Q: What is the starting design, and how does it sit on its target?

A: It is a 74-residue minibinder against a corrinoid adenosyltransferase from unclassified Mycoplasmatota, possibly just one domain of the enzyme. All structures and binding changes here are computed predictions, not observations.

Q: Take these as the sequences.

Target: MKIYTKKGDSGETDLLVRRVKKNDLHIEVNGQIDEVMATILVAKQHINDQKTLEILDQIHYTFYQMAYEIALDDINQCKVFEKDVDFLENEIDSMDEKLEKLTKFIQLDENPAQAWLNMCRVKSRALERVLVELDSHKKINPYTLKYVNRLSDFFFTLGRSH

Starting binder: MTKKEAIKIIYELYKSSLKRIKERYDMLFELLKKSGDSDDEKKKIRKKLKKYQPKEVETAYKKFLLMLKWVLES

The predicted pose of the binder on its target:
Amino acid sequence: MKIYTKKGDSGETDLLVRRVKKNDLHIEVNGQIDEVMATILVAKQHINDQKTLEILDQIHYTFYQMAYEIALDDINQCKVFEKDVDFLENEIDSMDEKLEKLTKFIQLDENPAQAWLNMCRVKSRALERVLVELDSHKKINPYTLKYVNRLSDFFFTLGRSH
Amino acid sequence: MTKKEAIKIIYELYKSSLKRIKERYDMLFELLKKSGDSDDEKKKIRKKLKKYQPKEVETAYKKFLLMLKWVLES
């Protein structure tokens, strides 16, 4: 099948351009998912706390579910759920309670764990931007958007506790 | 850094990207196999996964060629 038609700038040409642009965006989203997952694995190499490692493993697994959901491209077959967002929020709240009691200082990215957790935050924000763009073309799972938004807060808070 | 060293790094990044794409799609196919979806739904989803995986591989290759071209022309 030819990539374009001979009808010039008809409605068929616009549909083909929009279809190609959407497919490129799916590939970009998958690439950003890969970057977050890879960065989490690097951060884990600098973390010794077993509870934190288990939380990061759960997030990493949720990213496989997210990638699966994005590939399905069907709002009726969501794989990221409210409970996944609740998981992040509960962990943030638990850490915030401890940080509020322990420090008033602004932490710097001066050790490898903090630096890589901050990179996880940066990559999460990059993923959020491409997910928002994808959502603008065709509605995606709102819990996935919320999850990635909360994830940047999670990595920020986790970085402060290290 | 020499051009030879830069090209080697770019190639290793490309190979790493291909490995990660394969690992992710292996997991996605495993999730599909274990899903409670009907056989018809699984067939539809498998077709989508088989469509996207080669496109990601192609995109990784195009990114590699662009980085290679940049190094050779710099």

Which parts meet?

A: Two binder helices lie against a mostly helical site. The first reaches the target's Asp34 and its Tyr64 to Tyr68 stretch, while the second touches target residues including Ile27, Asn30, Ala71 and Leu72. Each mutant is built on, and compared with, the best design so far, called the baseline.

Q: What does R20L do?

A: Binder Arg20, in the first helix, starts out salt-bridged to target Asp34. Replacing it is predicted to boost binding, so the mutant becomes the baseline. Leu20 still packs against Asp34, while binder Arg24 leaves target Tyr64, takes over the salt bridge and touches target Asn30. One arginine may serve this carboxylate better than two crowded together.

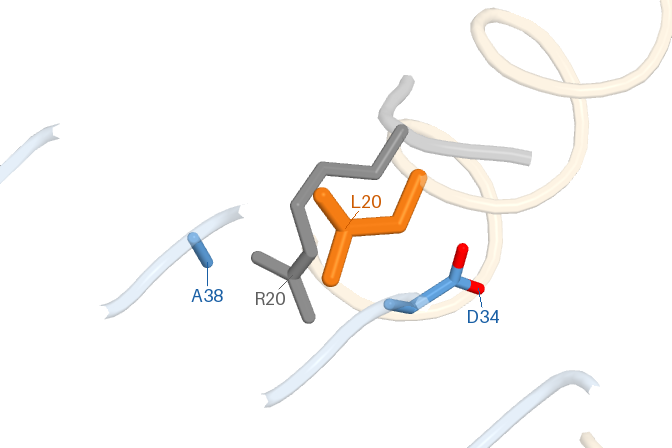
R20L beside target Asp34 and Ala38, with the old side chain gray, the new one orange and target residues blue. Here and below, any dashes link polar atoms that lie close in one sampled model; the text follows the consensus of the predictions, so the two can differ.

Q: And L31I/Y52L?

A: Binder Leu31, in the first helix, rests on target Tyr64 and Tyr68, and Tyr52, in the second, grazes target Ala71. Predicted binding is stronger, and both substitutions are kept. Ile31 adds target Gln65, Leu52 settles against Ala71, and binder Ile45 reaches Tyr68. Closer nonpolar packing is a plausible cause, though neither substitution can take the credit alone.

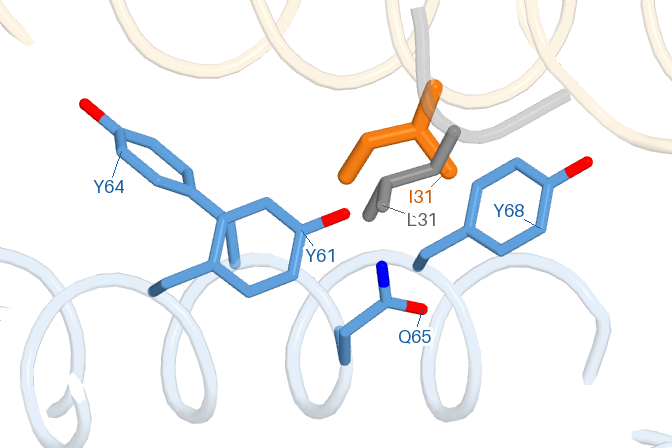
L31I with target Tyr61, Tyr64, Gln65 and Tyr68.

Q: What about reversing a charge with K48E?

A: Binder Lys48, in the second helix, hydrogen-bonds to the backbone of target Leu72. The result is a large predicted loss, with no reliable bound arrangement. Glutamate cannot donate a hydrogen bond to a backbone carbonyl, and nearby target Asp73 may repel it.

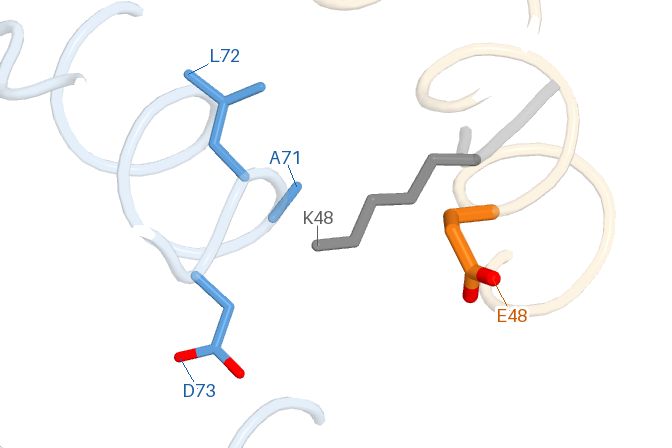
K48E near target Ala71, Leu72 and Asp73.

Q: How does R24E/L28V/L32Y fare?

A: All are in the binder's first helix. Arg24 pairs with target Asp34 and touches Asn30 and Ala67, Leu28 covers Ala67 and Tyr68, and Leu32 meets Tyr68. Predicted binding is far weaker, and the binder finds no convincing placement. An acid facing Asp34 is an obvious suspect, but the altered packing around Tyr68 could also contribute.

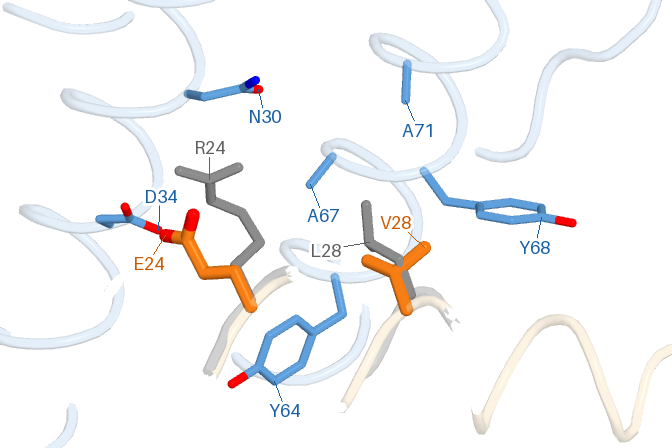
R24E and L28V overlaid on the baseline pose, with target Asn30, Asp34, Ala67 and Tyr68.

Q: What happens with E56A/L66M?

A: In the binder's second helix, Glu56 hydrogen-bonds to target Asn30 and lies against Ile27, whereas Leu66 has no consistent target contact. The pair is predicted to diminish binding sharply, leaving the pose uncertain. Alanine cannot make that hydrogen bond, which may explain it, although Met66 could disturb the binder's own packing.

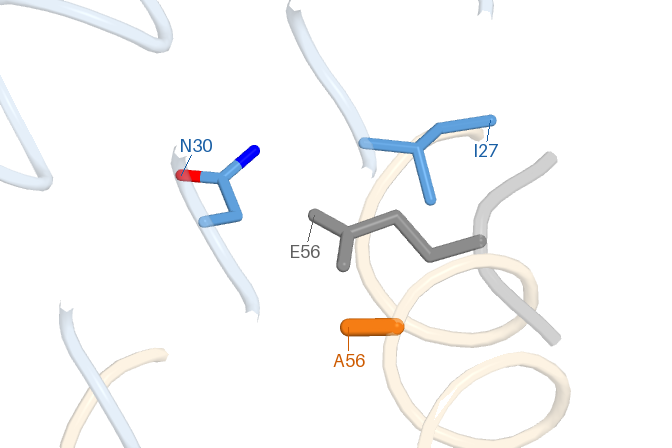
E56A with target Ile27 and Asn30.

Q: And R24T/I31R/I45L?

A: Binder Arg24 holds the salt bridge to target Asp34, Ile31 sits on target Tyr64, Gln65 and Tyr68, and Ile45, in the second helix, touches Tyr68 and Leu72. A large predicted loss follows, without a dependable pose. Threonine cannot replace the salt bridge, and Arg31 brings charge into a largely aromatic patch; either might be responsible.

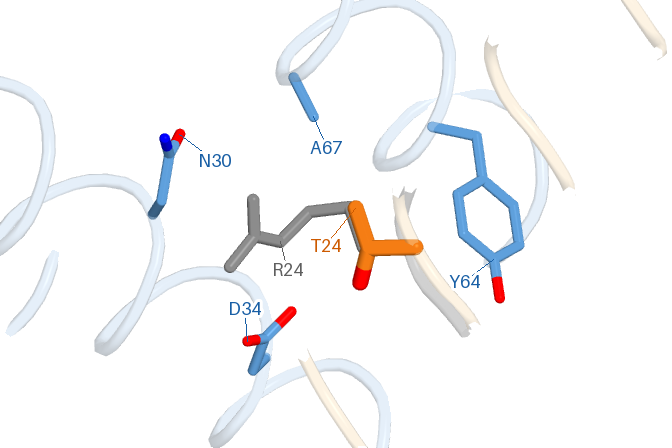
R24T overlaid on the baseline pose, with target Asn30, Asp34, Tyr64 and Ala67.

Q: What comes of L28M/L49F?

A: Binder Leu28 contacts target Ala67 and Tyr68, while Leu49, in the second helix, only brushes Tyr68 and Ala71. This is a predicted gain and the new baseline. Met28 keeps the same partners, and Phe49 packs against Tyr68, Ala71 and Leu72. Binder Lys48 adds a hydrogen bond to the Ala71 backbone, though binder Ile45 loses Tyr68 and Glu56 loses target Ile27. The ring probably fills space that leucine left open, but methionine's share cannot be separated.

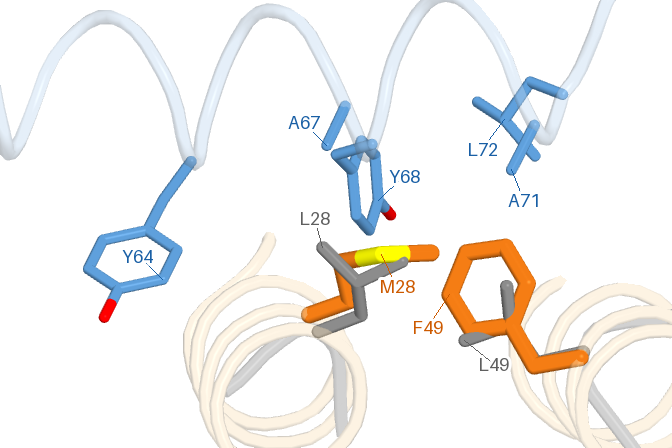
L28M and L49F with target Ala67, Tyr68, Ala71 and Leu72.

Q: What does K62E do?

A: Binder Lys62, in the second helix, makes no lasting contact with the target. Predicted binding is essentially unchanged, so the baseline stays. Glu62 touches target Ile3, but this peripheral contact apparently adds little.

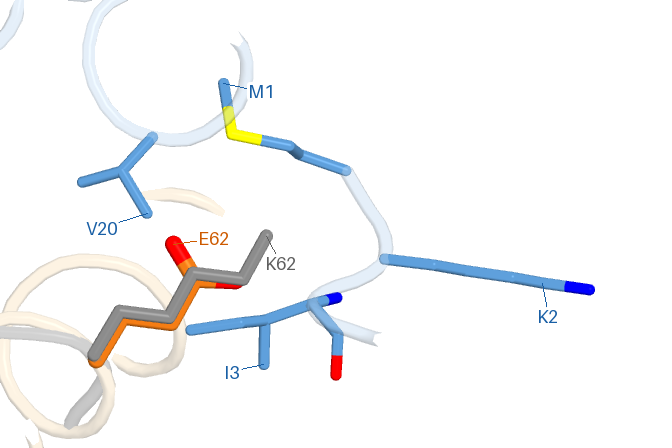
K62E near target Met1, Lys2, Ile3 and Val20, with the old binder overlaid on the new pose.

Q: How about L20N/K48M?

A: Binder Leu20 lies against target Asp34, and Lys48 hydrogen-bonds to the backbone of target Ala71 and Leu72. Predicted binding is weaker. The binder adopts a different pose, in which Asn20 barely reaches target Gly31 and Met48 grazes target His46. Like glutamate, methionine lacks lysine's hydrogen-bond donor, which may loosen this end, though giving up leucine's packing may matter too.

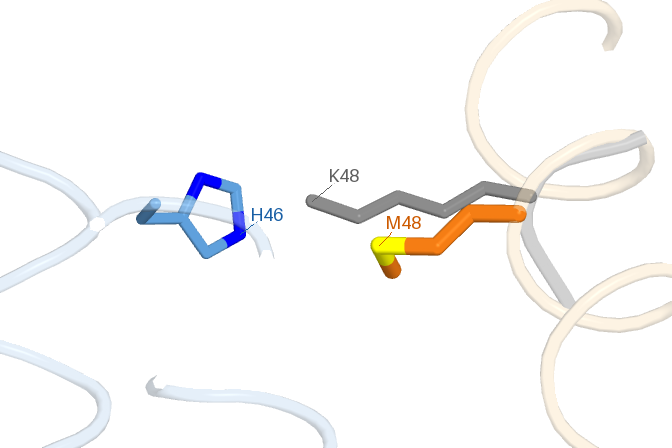
K48M near target His46, with the old binder overlaid on the new pose.

Q: And removing a side chain with M27G?

A: Binder Met27, in the first helix, leans on target Tyr64. The prediction shows about the same binding, and the substitution is not kept. Gly27 hardly touches Tyr64, while binder Lys48 gains packing against target Leu72. The methionine contact seems dispensable.

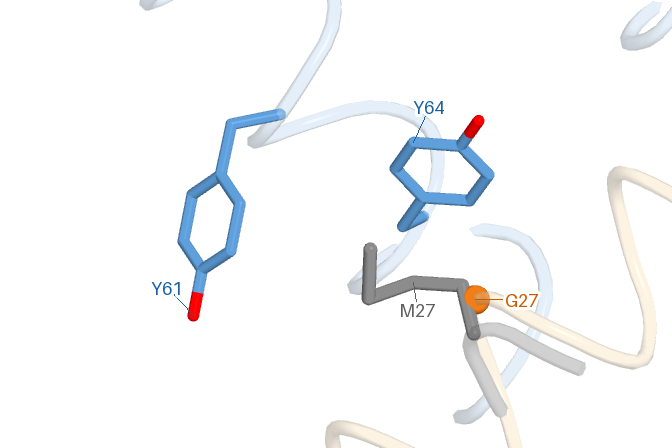
M27G with target Tyr61 and Tyr64.

Q: What happens with S35D/D37F/K63D?

A: In the loop between the binder's helices, Ser35 has no regular partner and Asp37 skims target Tyr68 and Gln77. Lys63, in the second helix, just reaches target Glu28. Together the substitutions are predicted to boost binding, and all are carried forward. Asp35 packs against and hydrogen-bonds to Tyr68 and forms a salt bridge with target Lys79. Phe37 covers target Leu72 and Gln77, while Asp63 has no stable contact. Binder Met28 gains target Ala71 as Leu52 loses it. The loop's new contacts probably account for the gain, though no substitution is isolated.

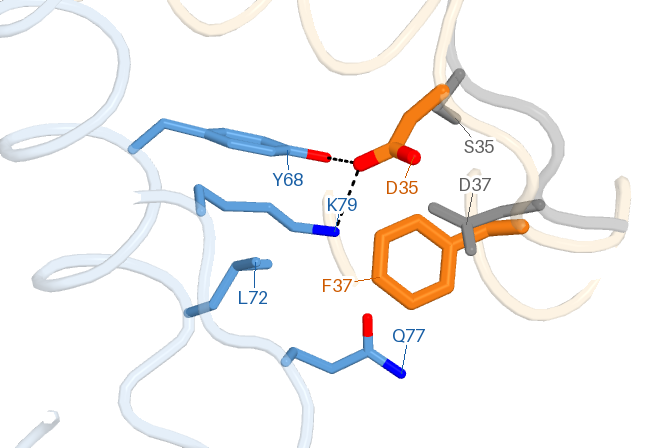
D37F and S35D with target Tyr68, Leu72, Gln77 and Lys79.

Q: What about I21P?

A: Binder Ile21 lies within the first helix and only grazes target Asp34. Predicted binding is much weaker, and no trustworthy pose emerges. So light a contact hardly explains that. More likely, proline breaks the backbone hydrogen bonding of the helix that presents Leu20 and Arg24.

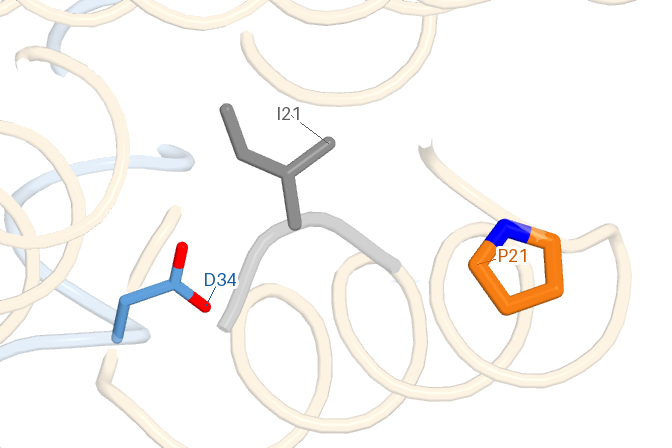
I21P overlaid on the baseline pose, near target Asp34.

Q: And going back with I31L?

A: Binder Ile31 packs against target Tyr64, Gln65 and Tyr68. Predicted binding holds about level, so isoleucine stays. Leucine touches the same residues, suggesting that either suits this spot. The earlier predicted gain from L31I/Y52L may therefore owe more to Leu52, although the surroundings have since changed.

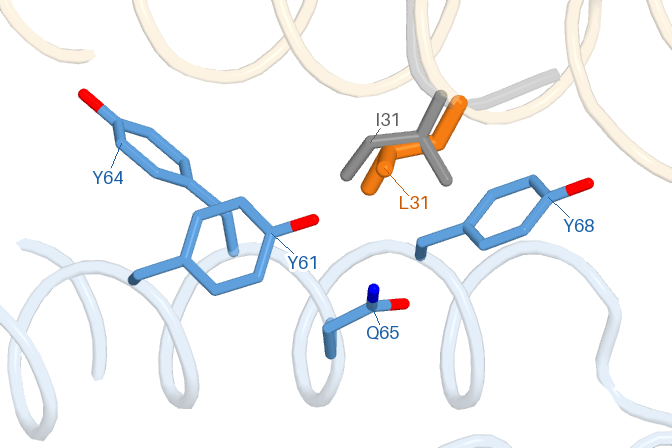
I31L with target Tyr61, Tyr64, Gln65 and Tyr68.

Q: How does R24K/M28K fare?

A: Binder Arg24 bridges to target Asp34 and touches Asn30 and Ala67, while Met28 spans target Ala67, Tyr68 and Ala71. The predicted loss is large, with no settled placement. Lys24 preserves the charge but lacks arginine's reach and broad hydrogen-bonding group, and Lys28 puts a charge against a nonpolar surface. Either could be the cause.

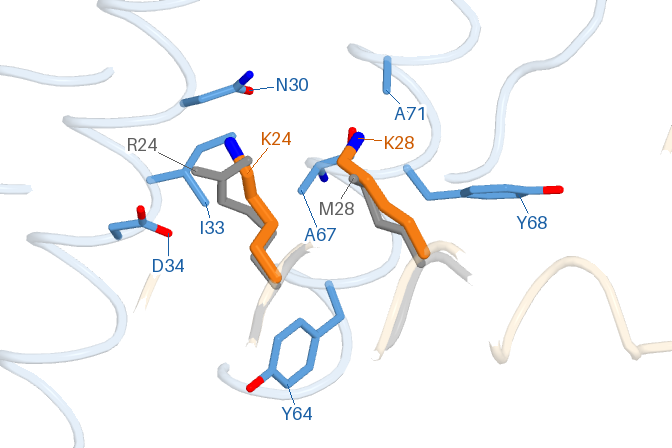
R24K and M28K overlaid on the baseline pose, with target Asn30, Asp34, Ala67, Tyr68 and Ala71.

Q: What does I31V/L32F/F37Y do?

A: Binder Ile31 touches target Tyr64, Gln65 and Tyr68, Leu32 touches Tyr68, and Phe37 rests on Leu72 and Gln77. The combination is predicted to diminish binding greatly. The pose shifts: Val31 retains only Tyr68, Phe32 stays on Tyr68, and Tyr37 hydrogen-bonds to Gln77 but leaves Leu72. Binder Met28 loses target Ala67, Lys48 loses its bond to Ala71, and Glu56 comes close to the like-charged target Asp34. Lost packing and repulsion seem to outweigh the new hydrogen bond and the contacts regained by binder Leu52 and Lys55.

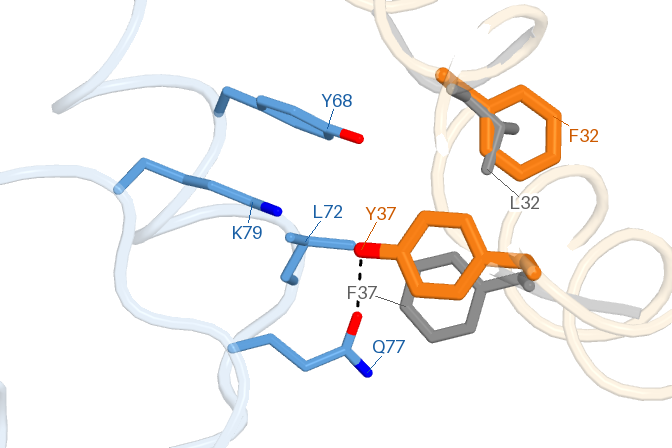
F37Y and L32F with target Tyr68, Leu72, Gln77 and Lys79, with the old binder overlaid on the new pose.

Q: And I45E/F49L?

A: Binder Ile45 contacts target Leu72, and Phe49 lies across Tyr68, Ala71 and Leu72. Predicted binding is far weaker, and the pose cannot be established. Leu49 was tolerated in earlier baselines, so suspicion falls on the charge beside Leu72, perhaps compounded by losing the ring.

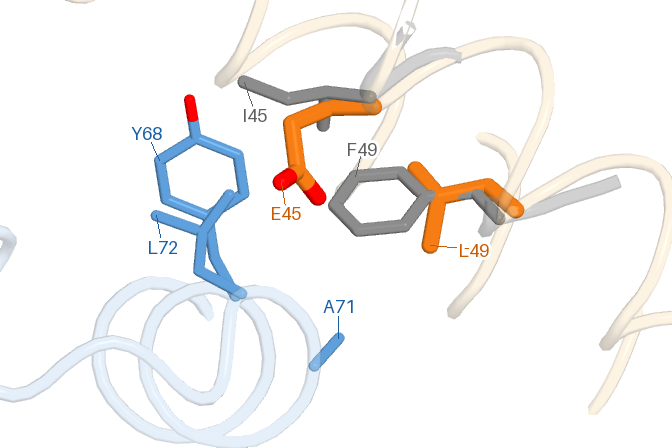
F49L and I45E overlaid on the baseline pose, with target Tyr68, Ala71 and Leu72.

Q: What about E23G/T59N?

A: Binder Glu23, in the first helix, brushes target Tyr64, and Thr59, in the second, meets target Ile27. There is little predicted change, and neither substitution is kept. Gly23 and Asn59 preserve those contacts, suggesting that these edge positions are permissive.

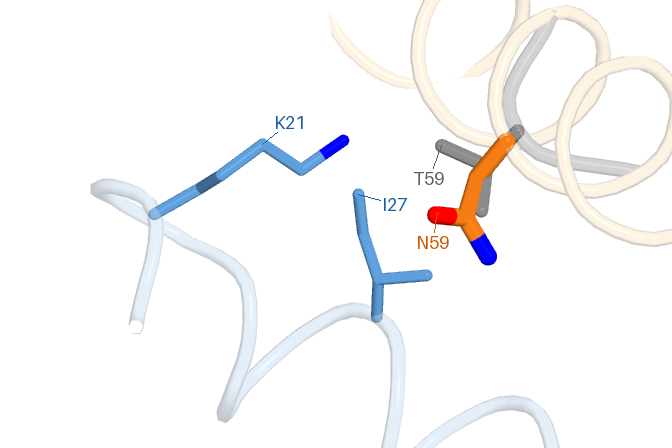
T59N with target Lys21 and Ile27.

Q: What happens with R24A/M28F?

A: Binder Arg24 supplies the salt bridge to target Asp34, and Met28 fits against target Ala67, Tyr68 and Ala71. The outcome is a large predicted loss, with no credible pose. Alanine removes the salt bridge, and a rigid phenylalanine may not fit where flexible methionine does.

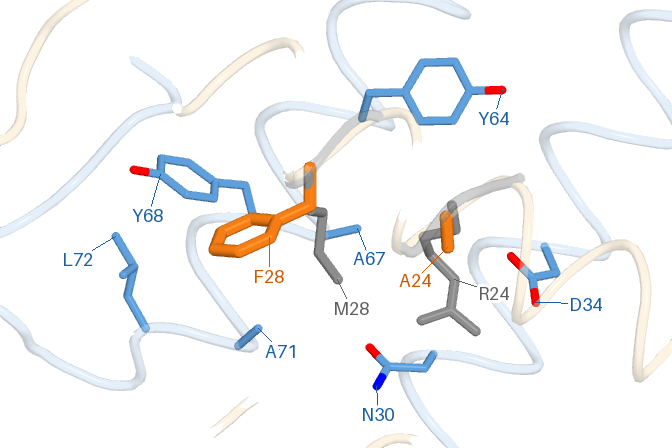
R24A and M28F overlaid on the baseline pose, with target Asn30, Asp34, Ala67, Tyr68 and Ala71.

Q: Which design is best overall?

A: The baseline carrying R20L/L28M/L31I/S35D/D37F/L49F/Y52L/K63D. Its predicted binding is far stronger than the starting design's, and its interface is modelled with confidence.

Final binder: MTKKEAIKIIYELYKSSLKLIKERYDMMFEILKKDGFSDDEKKKIRKKFKKLQPKEVETAYKDFLLMLKWVLES

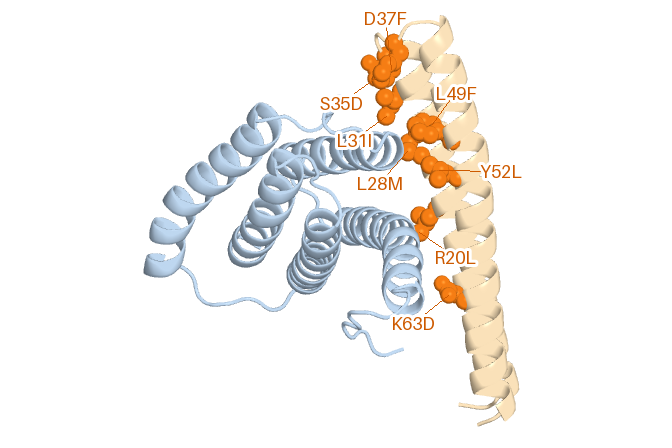
The whole final complex, with the target pale blue, the binder pale orange and side chains that differ from the start as orange spheres.

Q: So what does this target want from a binder?

A: The predictions favor nonpolar cover over target Tyr64, Ala67, Tyr68, Ala71 and Leu72. On the binder, that means methionine at 28, isoleucine or leucine at 31, leucine at 32, isoleucine at 45, and phenylalanine at 37 and 49.

Around that patch, they favor binder Arg24 paired with target Asp34, with Leu20 alongside. Binder Lys48 bonds to the backbone of target Ala71 and Leu72, Glu56 to target Asn30, and Asp35 to target Tyr68 and Lys79. Every mutant lacking Arg24 shows a large predicted loss, though each carries other substitutions too. Binder positions 23, 27, 59 and 62 appear more forgiving.

The predictions argue against an acid at binder position 48 and proline within the first helix. Less directly, they disfavor charges at 28, 31 or 45, and smaller side chains that give up the contacts made at 24, 31 or 56.